Biochemist: The target is an S24/S26 family peptidase from Bacillota: MKQTGNIEQCLKDMGFAVVPISGTSMWPLLKEGKSQVQLVSGRTKQLKKGDIVLYRRKDGTLVLHRIIKIVKNNTYLVCGDHQWKSEEQIREDQILAAAQGFFINGRYIDEKIWWYRLYQKIWNGNLTIRRCCLAFLRLTGLEKKSLK

The starting antibody Fv, numbered sequentially along its heavy (H:) and light (L:) chains, is: VH: QVQLQQSDAELVKPGASVKISCKASGYTYTRYNMHWVKQKPEQGLEWIGYIWLKDGDTKYNEKFKGKATLTADKSSSTAYMQLNSLTSEDSAVYFCKMGAPFYWGQGTTLTVSS VL: DIVMTQSQKFMSTSLGNRVSVTCKASQNINNKVAWFQQKPGQSPKTLIYSASVRQSGVPDRFTGSGSGTDFTLTINNVQSEDLAEYFCQQQNSLPPTFGGGTKLEIK

Predicted structure:
């Protein structure tokens, strides 16, 4: 996240922000330079498995990853969609915002659209299966071609 | 499910102060801003400022600095706006509004009458 | 401050028609505009944000378009319940200023 101070201040000022994707950790859903995420700081519902959150690591870095498990005492395991190793012990107070929707190929996509639900079921249902899929994509060169 | 409930209408004399409340019921998360908006009859909307519930940080429209003071009690999810040194120009409907999710309070009518 | 101008204060139409409410920003605000509907005696209701994104529960006959400085709220197949005043608001920078409003009347 290149402009972390701007994002945090924008969330504070407006309650939401639309930010471009930086990095590859949310590939294949979100692509650097092509996708944007709509973040909201306020929430009326508890965070759940599958939600994408903006959180601050202990070193101050802002990260956008997906909740893969909710643990006792309102802590979370998160993982980028391009990864298979989770980051543990993310606390509620580290979470600045959650994604409400995405701009992909100029089109707004929310979590209710059918192909996103299918993506969630397949890609985010089992990290071992994802790891195998990623290994296959790397061996075939398809990952490298898509990332370009 | 989330409702923003504002305090009742007020009738006050010039020079007085008033404190308007806005309670967010059904919502205990504190990472949100509460905005305040002024609307005079048959006129547009004017942004007053916001308060960030988590830490009490505020931002004001320059036009309302010294007129309005925003506070909050995050344990009760209630935001407050105090208006000082009231004049007839302060007679309006005042709304609270979450920045996101985009909920509006029902409005509080303030009448300043000599 | 960014000035939001709604040049038409009143508009009149018939049921089933298509109407367009316009809003112009005094500077580039990209897509950071919202549209609100306010019925008489009620608080505002959000229709559109980010120029074109419809709020949940808003009928799809309401559409938003535009970028930069020129923005349009289009109401297709106008219904009797669409009698209201419509405001734009820029959400690019503080203070988040509103347009002056456009009152829609139905003949």
């Amino acid at each position: 996240m290149k402009q972390t101070g701007n994002i945090e201040q924008c969330l504070k000022d407006m309650g939401f922000a639309v930010v471009p994707i930086s990095g590859t950790s949310m590939w294949p859903l979100l692509k650097e330079g092509k996708s944007q995420v709509q973040l909201v700081s306020g929430r009326t519902k508890q965070l759940k498995k599958g939600d994408i959150v903006l959180y601050r690591r202990k070193d101050g870095t802002l990260v956008l990853h997906r909740i893969i498990k909710i643990v006792k005492n309102n802590t979370y395991l998160v993982c980028g969609d391009h990864q298979w190793k989770s980051e543990e012990q993310i606390r509620e107070d580290q979470i600045l915002a959650a994604a409400q929707g995405f701009f992909i190929n100029g089109r707004y996509i929310d979590e209710k659209i059918w192909w996103y639900r299918l993506y969630q079921k397949i890609w985010n249902g089992n990290l071992t299966i994802r790891r195998c899929c990623l290994a296959f994509l790397r061996l075939t060169g398809l990952e490298k071609k898509s990332l370009k | 499910q989330v409702q923003l409930q504002q305090s009742d209408a007020e009738l006050v004399k010039p020079g007085a102060s008033v404190k308007i409340s806005c309670k967010a019921s059904g919502y205990t998360y504190t990472r949100y801003n509460m905005h305040w908006v002024k609307q005079k009859p048959e006129q547009g909307l004017e942004w007053i400022g916001y308060i960030w519930l988590k830490d009490g940080d505020t931002k004001y429209n320059e036009k309302f600095k010294g007129k309005a003071t925003l506070t909050a009690d995050k344990s009760s999810s209630t935001a407050y706006m105090q208006l000082n040194s009231l004049t007839s120009e302060d007679s309006a409907v005042y709304f609270c509004k979450m920045g996101a999710p985009f909920y509006w309070g029902q409005g509080t009518t303030l009448t300043v009458s000599s | 401050d960014i000035v939001m101008t709604q040049s038409q204060k009143f508009m009149s139409t018939s049921l089933g028609n298509r109407v367009s409410v316009t809003c112009k920003a005094s500077q580039n605000i990209n897509n950071k505009v919202a549209w609100f509907q306010q019925k008489p005696g009620q608080s505002p209701k959000t229709l559109i944000y980010s120029a074109s994104v419809r709020q949940s529960g808003v009928p799809d006959r309401f559409t938003g378009s535009g970028s930069g400085t020129d923005f349009t709220l289009t109401i297709n197949n106008v219904q009797s319940e669409d009698l209201a005043e419509y405001f734009c608001q820029q959400q690019n920078s503080l203070p988040p200023t509103f347009g002056g409003g456009t009152k829609l009347e139905i003949k």

Structural biologist: Every structure and outcome here is a prediction, not an experimental measurement.

Biochemist: Can I order H:Arg31 to Gly with L:Asn92 to Ser without losing binding?

Structural biologist: Yes, predicted binding holds steady. In CDR-H1, H:Arg31 hydrogen-bonds to the backbone of target Gly42, Asp93 and Ile95 and rests against Ile95 and Leu96. Glycine instead offers a backbone bond to Ser41. Either residue at L:92 only grazes target Met14. The arginine seems dispensable, but without a gain the starting design remains our template, the best so far.

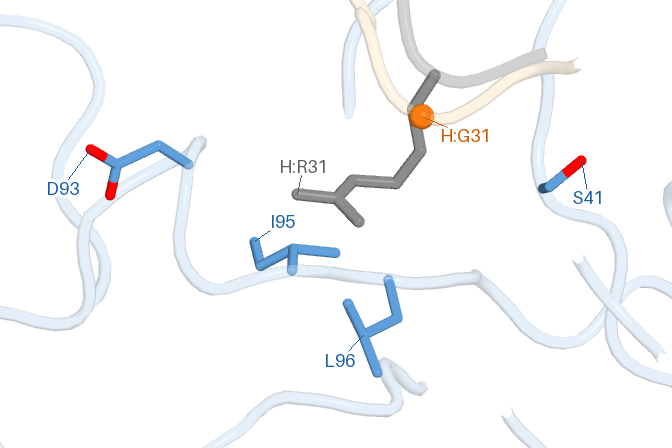
H:Arg31 to Gly near Ser41, Asp93, Ile95 and Leu96, with the old side chain gray, the new orange and target residues blue. Here and below, any dashes link polar atoms that lie close in one sampled model; the text follows the consensus of the predictions, so the two can differ.

Biochemist: Does H:Lys59 to Leu with L:Tyr49 to Ser weaken the interaction?

Structural biologist: No, the modelled interaction is essentially unaffected. The framework tyrosine hydrogen-bonds to target Gln38 and Gln100, whereas the short serine scarcely reaches Gln38. Leucine loses the lysine's faint contact with target Gln9 and Asp13. Neither swap is kept.

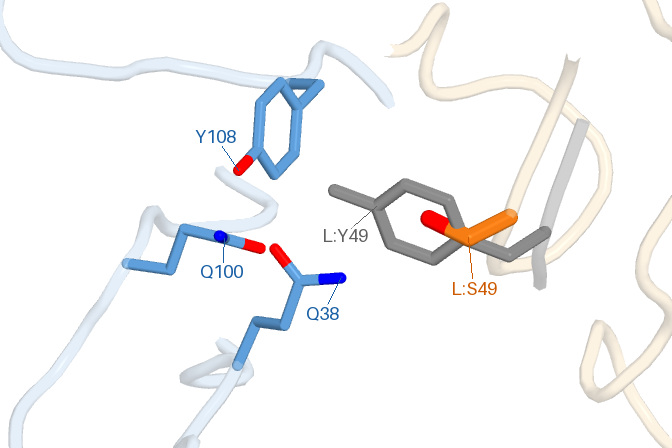
L:Tyr49 to Ser beside target Gln38, Gln100 and Tyr108.

Biochemist: Good or bad for binding: H:Tyr50 to Phe with H:Gly99 to Glu?

Structural biologist: Bad, with a large predicted drop. In the template, H:Tyr50 hydrogen-bonds to target Asp13, and H:Gly99 in CDR-H3 skims Met14 and Gly15. This design has no reliable pose, so I can only suspect the missing hydroxyl, the new acid near Asp13, or both.

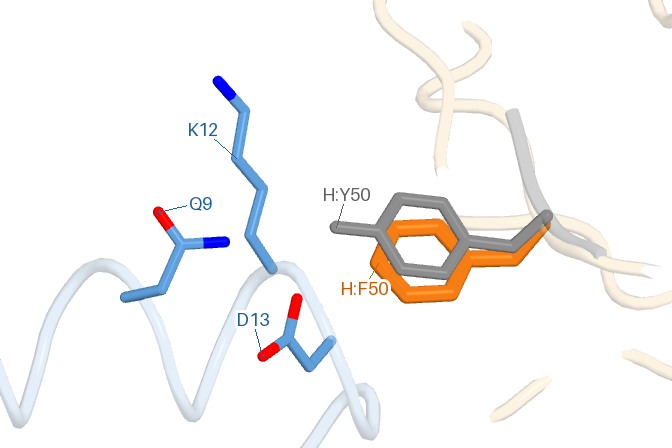
H:Tyr50 to Phe, laid onto the template's pose, with target Gln9, Lys12 and Asp13.

Biochemist: Can I safely order H:Tyr27 to Pro with H:Asp55 to Glu?

Structural biologist: Yes, binding is expected to hold. Proline gives up the tyrosine's packing along target Gly42, Arg43 and Thr44 and its bond to the Arg43 backbone. In CDR-H2, glutamate keeps the charge but loses the salt bridge to target Lys12. The contacts don't explain why this costs so little. The template stays.

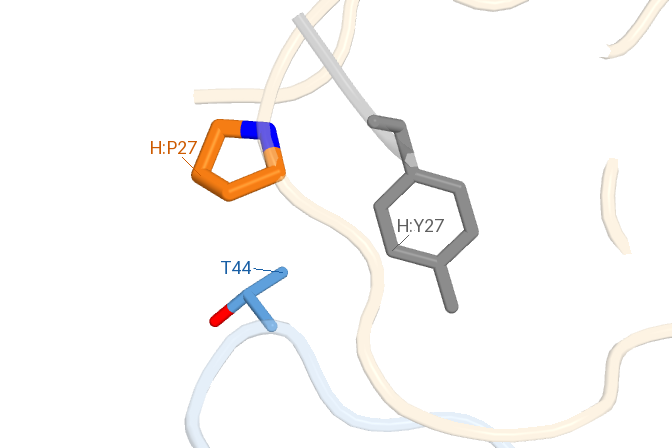
H:Tyr27 to Pro near target Thr44, with the template laid onto the new pose.

Biochemist: Does H:Tyr29 to Leu with H:Gly99 to Gln weaken the interaction?

Structural biologist: No, the prediction is about level, so neither is adopted. In CDR-H1, leucine keeps contact with target Arg43 but loses Gly42. Glutamine settles against target Met14, suggesting that H:99 has room for a neutral side chain.

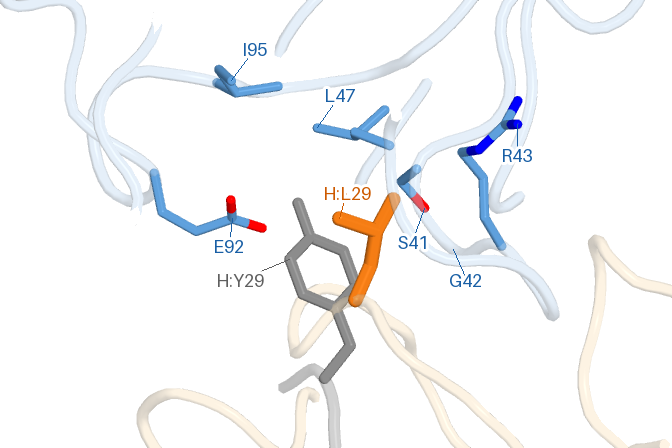
H:Tyr29 to Leu among target residues including Ser41, Gly42 and Arg43.

Biochemist: Good or bad: H:Asp55 to Glu with L:Leu94 to Ile?

Structural biologist: Neither, by prediction. Glutamate again loses the bridge to target Lys12, perhaps tolerably because H:Asp57 also pairs with that lysine. In CDR-L3, isoleucine stays against target Asp13 but lets go of Met14. The template is unchanged.

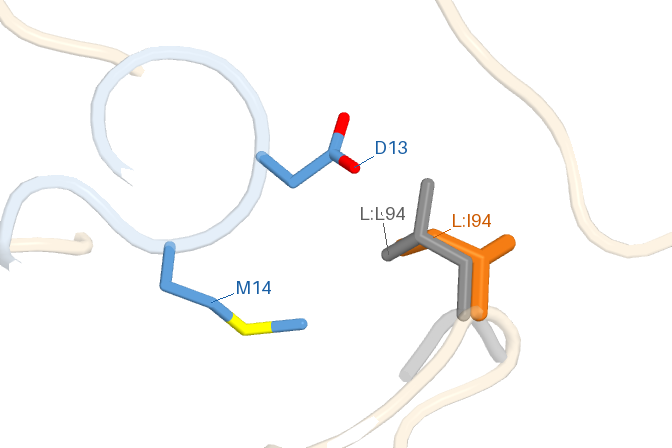
L:Leu94 to Ile beside target Asp13 and Met14.

Biochemist: Can I order H:Tyr29 to Phe with H:Gly99 to Asp without worrying?

Structural biologist: No, predicted binding falls sharply. No dependable pose shows what becomes of the tyrosine's contacts with target Gly42 and Arg43, or the glycine's with Met14 and Gly15. Both designs with an acid at H:99 fare badly while glutamine is tolerated, so I suspect negative charge there, though neither acid is tested alone.

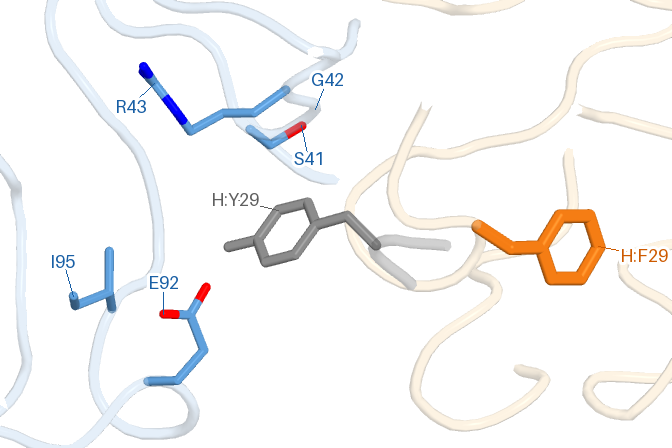
H:Tyr29 to Phe, laid onto the template's pose, near target Ser41, Gly42 and Arg43.

Biochemist: Does H:Ala100 to His with L:Pro96 to Leu weaken the interaction?

Structural biologist: No, the predicted interaction tightens, and this design becomes the template. In CDR-H3, histidine keeps alanine's contacts with target Gly15 and Val40, adds Phe16 and hydrogen-bonds to Gln100. In CDR-L3, leucine reaches target Met14, where proline has no lasting contact. A polar ring plausibly suits the mixed patch, and leucine the greasy methionine, but I can't divide the credit. Elsewhere, H:Trp52 gains a bond to the backbone of target Lys12, and L:Tyr49 replaces L:Gln91 against Phe16.

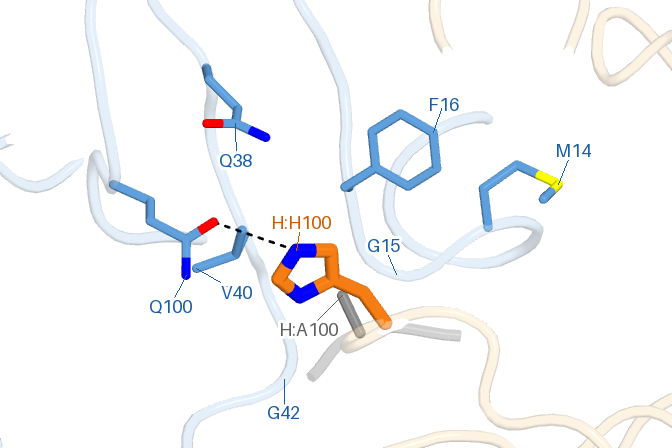
H:Ala100 to His with target Gly15, Phe16, Val40, Gln100 and their neighbours.

Biochemist: Good or bad for binding: H:Tyr29 to Asn with H:Lys54 to Tyr?

Structural biologist: Good: predicted binding improves, and both swaps join the template. Beforehand, H:Tyr29 leans on target Thr44. Asparagine instead hydrogen-bonds to the backbone of target Ser41 and Arg43 and nestles against Gly42 and Arg43, so a small amide may suit this loop's exposed backbone. In CDR-H2, H:Tyr54 brushes target Asp93, whereas lysine has no stable contact. The contacts point toward asparagine, but its effect isn't isolated.

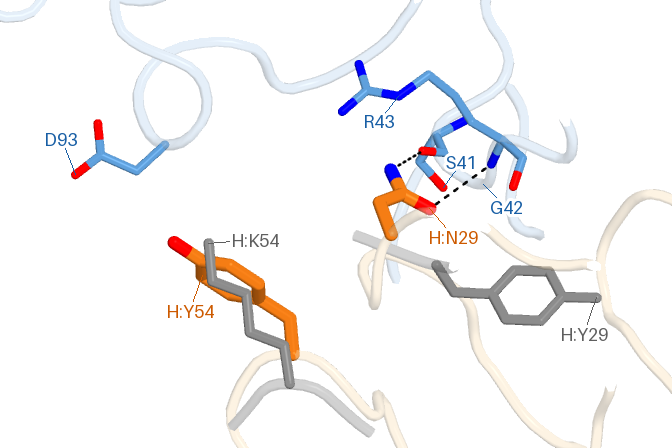
H:Tyr29 to Asn and H:Lys54 to Tyr near target Ser41, Gly42, Arg43 and Asp93, with the earlier binder laid onto the new pose.

Biochemist: Can I order L:Val53 to Ile with L:Asn92 to Tyr without losing binding?

Structural biologist: Yes, computed binding holds steady. In CDR-L2, valine lies against target Phe103 and Tyr108, while isoleucine keeps only Phe103 here. Neither residue at L:92 engages the target consistently. The extra bulk brings no apparent benefit and isn't kept.

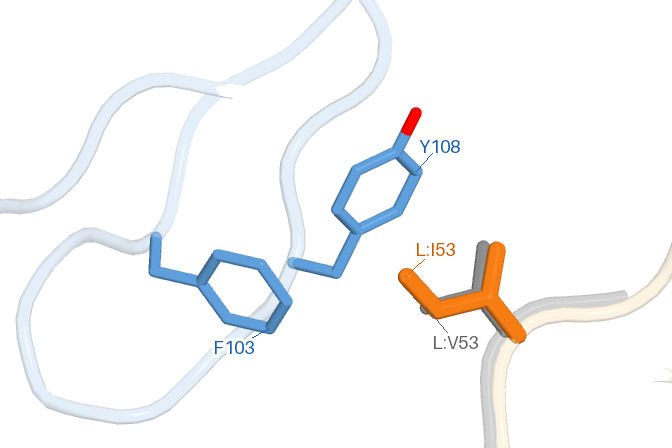
L:Val53 to Ile beside target Phe103 and Tyr108.

Biochemist: Does H:Asn33 to Gln with H:His100 to Pro weaken the interaction?

Structural biologist: Yes, the predicted interaction weakens greatly, and the pose shifts. H:Asn33 bonds to the backbone of target Lys12 and Asp13; the longer glutamine bonds to that of Met14 instead, and H:His35 loses its bond to Asp13. Proline only skims target Gln38 and Gln100, losing histidine's packing and its backbone bond with Met14. Proline's lack of a backbone NH could matter, but either swap might be responsible.

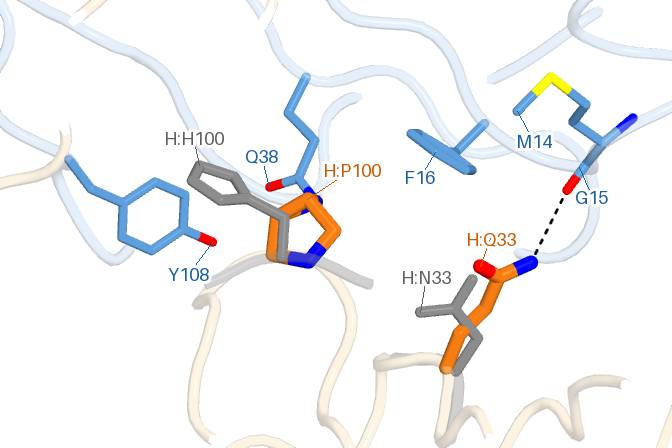
H:His100 to Pro and H:Asn33 to Gln near target Met14, Gly15 and Phe16, with the template laid onto the new pose.

Biochemist: Good or bad: H:His100 to Gly with L:Val53 to Ile?

Structural biologist: Neither good nor bad in the prediction, so the template stands. Glycine loses the ring's contacts but retains the backbone bond with target Met14, and isoleucine touches both Phe103 and Tyr108 this time. Losing the ring therefore seems insufficient to explain the proline design.

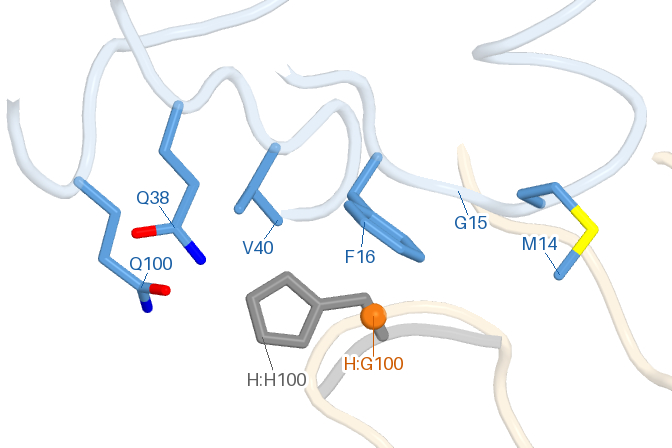
H:His100 to Gly near target Met14, Gly15, Phe16, Val40 and Gln100.

Biochemist: Can I safely order H:His100 to Gly with L:Asn92 to Tyr instead?

Structural biologist: Yes, binding is expected to stay level. Here glycine loses even the bond with target Met14, and tyrosine merely grazes Met1. New contacts may compensate: H:Val2 and H:Tyr27 meet target Thr44, and L:Tyr49 bonds to Gln100. Neither swap carries forward.

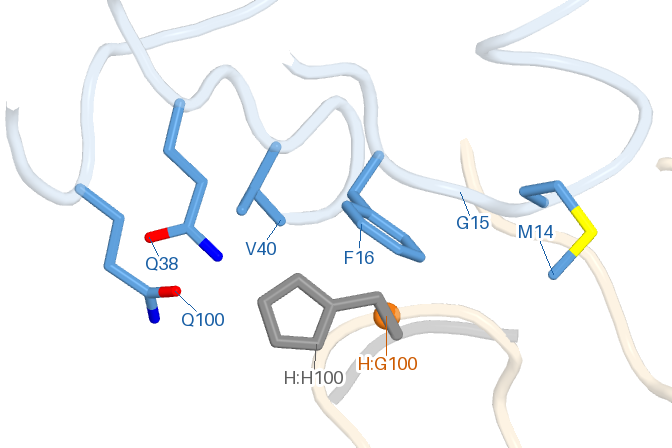
H:His100 to Gly in this design, with target Met14, Phe16, Gln38 and Gln100.

Biochemist: Does L:Ser93 to Ala with L:Leu96 to Val weaken the interaction?

Structural biologist: No, it is essentially unaffected in the model. The shorter valine loses target Met14, as does L:Gln91, while alanine makes a faint contact there that serine lacks. So leucine's reach doesn't look essential either. We keep the template.

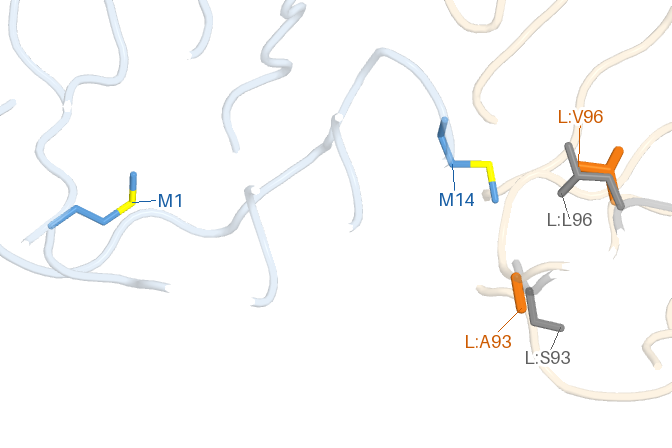
L:Leu96 to Val and L:Ser93 to Ala with target Met1 and Met14.

Biochemist: Good or bad for binding: H:Tyr27 to Ile with H:Asp57 to Asn?

Structural biologist: Neither, as modelled, and neither is kept. Isoleucine only brushes target Gly42 and Arg43, where tyrosine sits snugly. Neutral asparagine gives up the salt bridge to target Lys12, perhaps affordably because H:Asp55 remains.

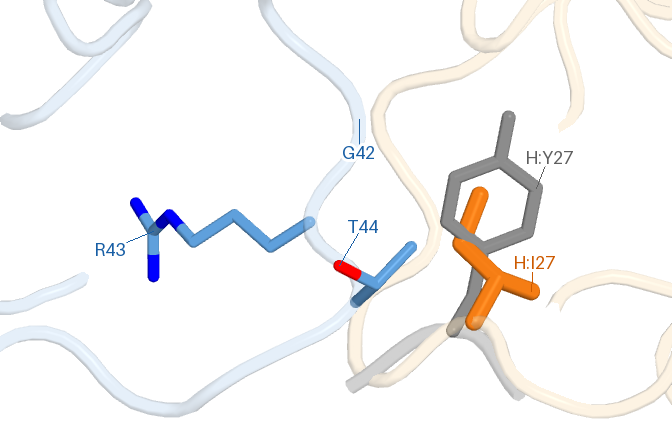
H:Tyr27 to Ile beside target Gly42, Arg43 and Thr44.

Biochemist: Can I order H:Tyr50 to Arg with L:Ser50 to Asp without worrying?

Structural biologist: Yes, predicted binding holds. Arginine stays against target Lys12 and trades tyrosine's hydrogen bonds to Gln9 and Asp13 for a salt bridge with Asp13, plausibly an even exchange. In CDR-L2, aspartate meets target Phe16 more closely than serine does. The template stays.

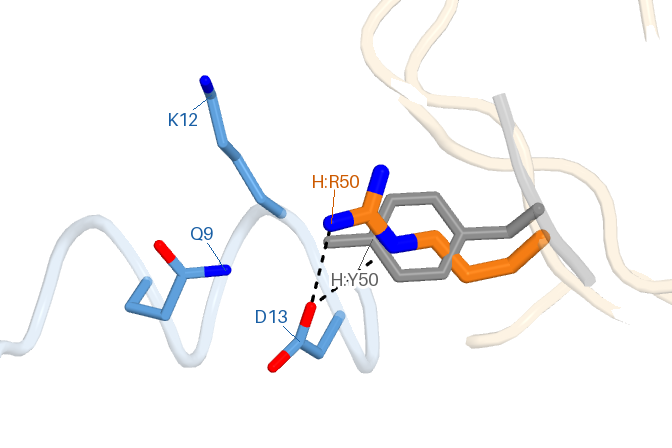
H:Tyr50 to Arg beside target Gln9, Lys12 and Asp13.

Biochemist: Does H:Tyr27 to Val with H:His100 to Ser weaken the interaction?

Structural biologist: No, the computed interaction is about the same, so neither is adopted. Valine replaces tyrosine's packing with glancing contacts at target Arg43 and Thr44. Of histidine's partners, serine keeps only target Gly15, while L:Tyr49 picks up the bond to Gln100, possibly offsetting the loss.

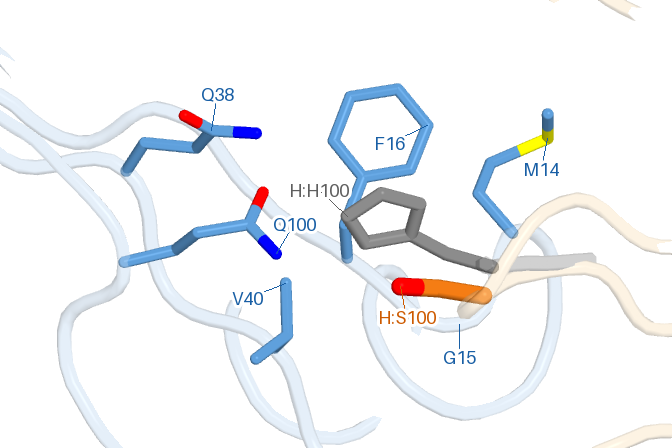
H:His100 to Ser near target Met14, Gly15, Phe16, Val40 and Gln100.

Biochemist: Which design is best overall?

Structural biologist: The one carrying H:Ala100 to His, L:Pro96 to Leu, H:Tyr29 to Asn and H:Lys54 to Tyr. It is predicted to bind far better than the start, with moderate confidence in its interface. Its sequence is: VH: QVQLQQSDAELVKPGASVKISCKASGYTNTRYNMHWVKQKPEQGLEWIGYIWLYDGDTKYNEKFKGKATLTADKSSSTAYMQLNSLTSEDSAVYFCKMGHPFYWGQGTTLTVSS VL: DIVMTQSQKFMSTSLGNRVSVTCKASQNINNKVAWFQQKPGQSPKTLIYSASVRQSGVPDRFTGSGSGTDFTLTINNVQSEDLAEYFCQQQNSLPLTFGGGTKLEIK

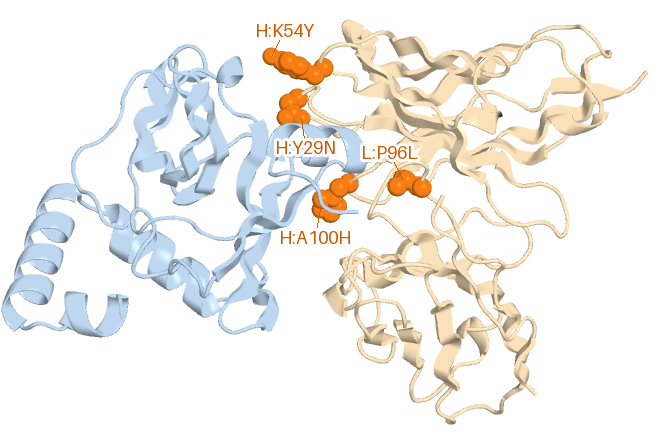
The whole final complex, with the target pale blue, the binder pale orange and side chains that differ from the start as orange spheres.

Biochemist: So what does this target want from a binder?

Structural biologist: The predictions favor hydrogen bonds to two stretches of target backbone. H:Thr28, H:Asn29 and H:Arg31 hold the loop from Ser41 to Arg43, while H:Asn33 and H:His35 hold Lys12 and Asp13. Around that second stretch, H:Trp52 supplies an aromatic face, aspartates at H:55 and H:57 pair with Lys12, though either seems expendable, and tyrosine or arginine at H:50 engages Asp13.

They also favor packing around target Met14, Gly15, Phe16 and Val40, from H:His100, H:Phe102 and L:Leu96, with a branched hydrophobic residue at L:53 against target Phe103 and Tyr108. The gains come in pairs, H:His100 with L:Leu96 and H:Asn29 with H:Tyr54, so I would keep each pair together, although smaller residues are tolerated at H:100 and L:96. H:27, H:31 and L:92 also look forgiving.

The predictions argue against an acid at H:99, and against combining glutamine at H:33 with proline at H:100.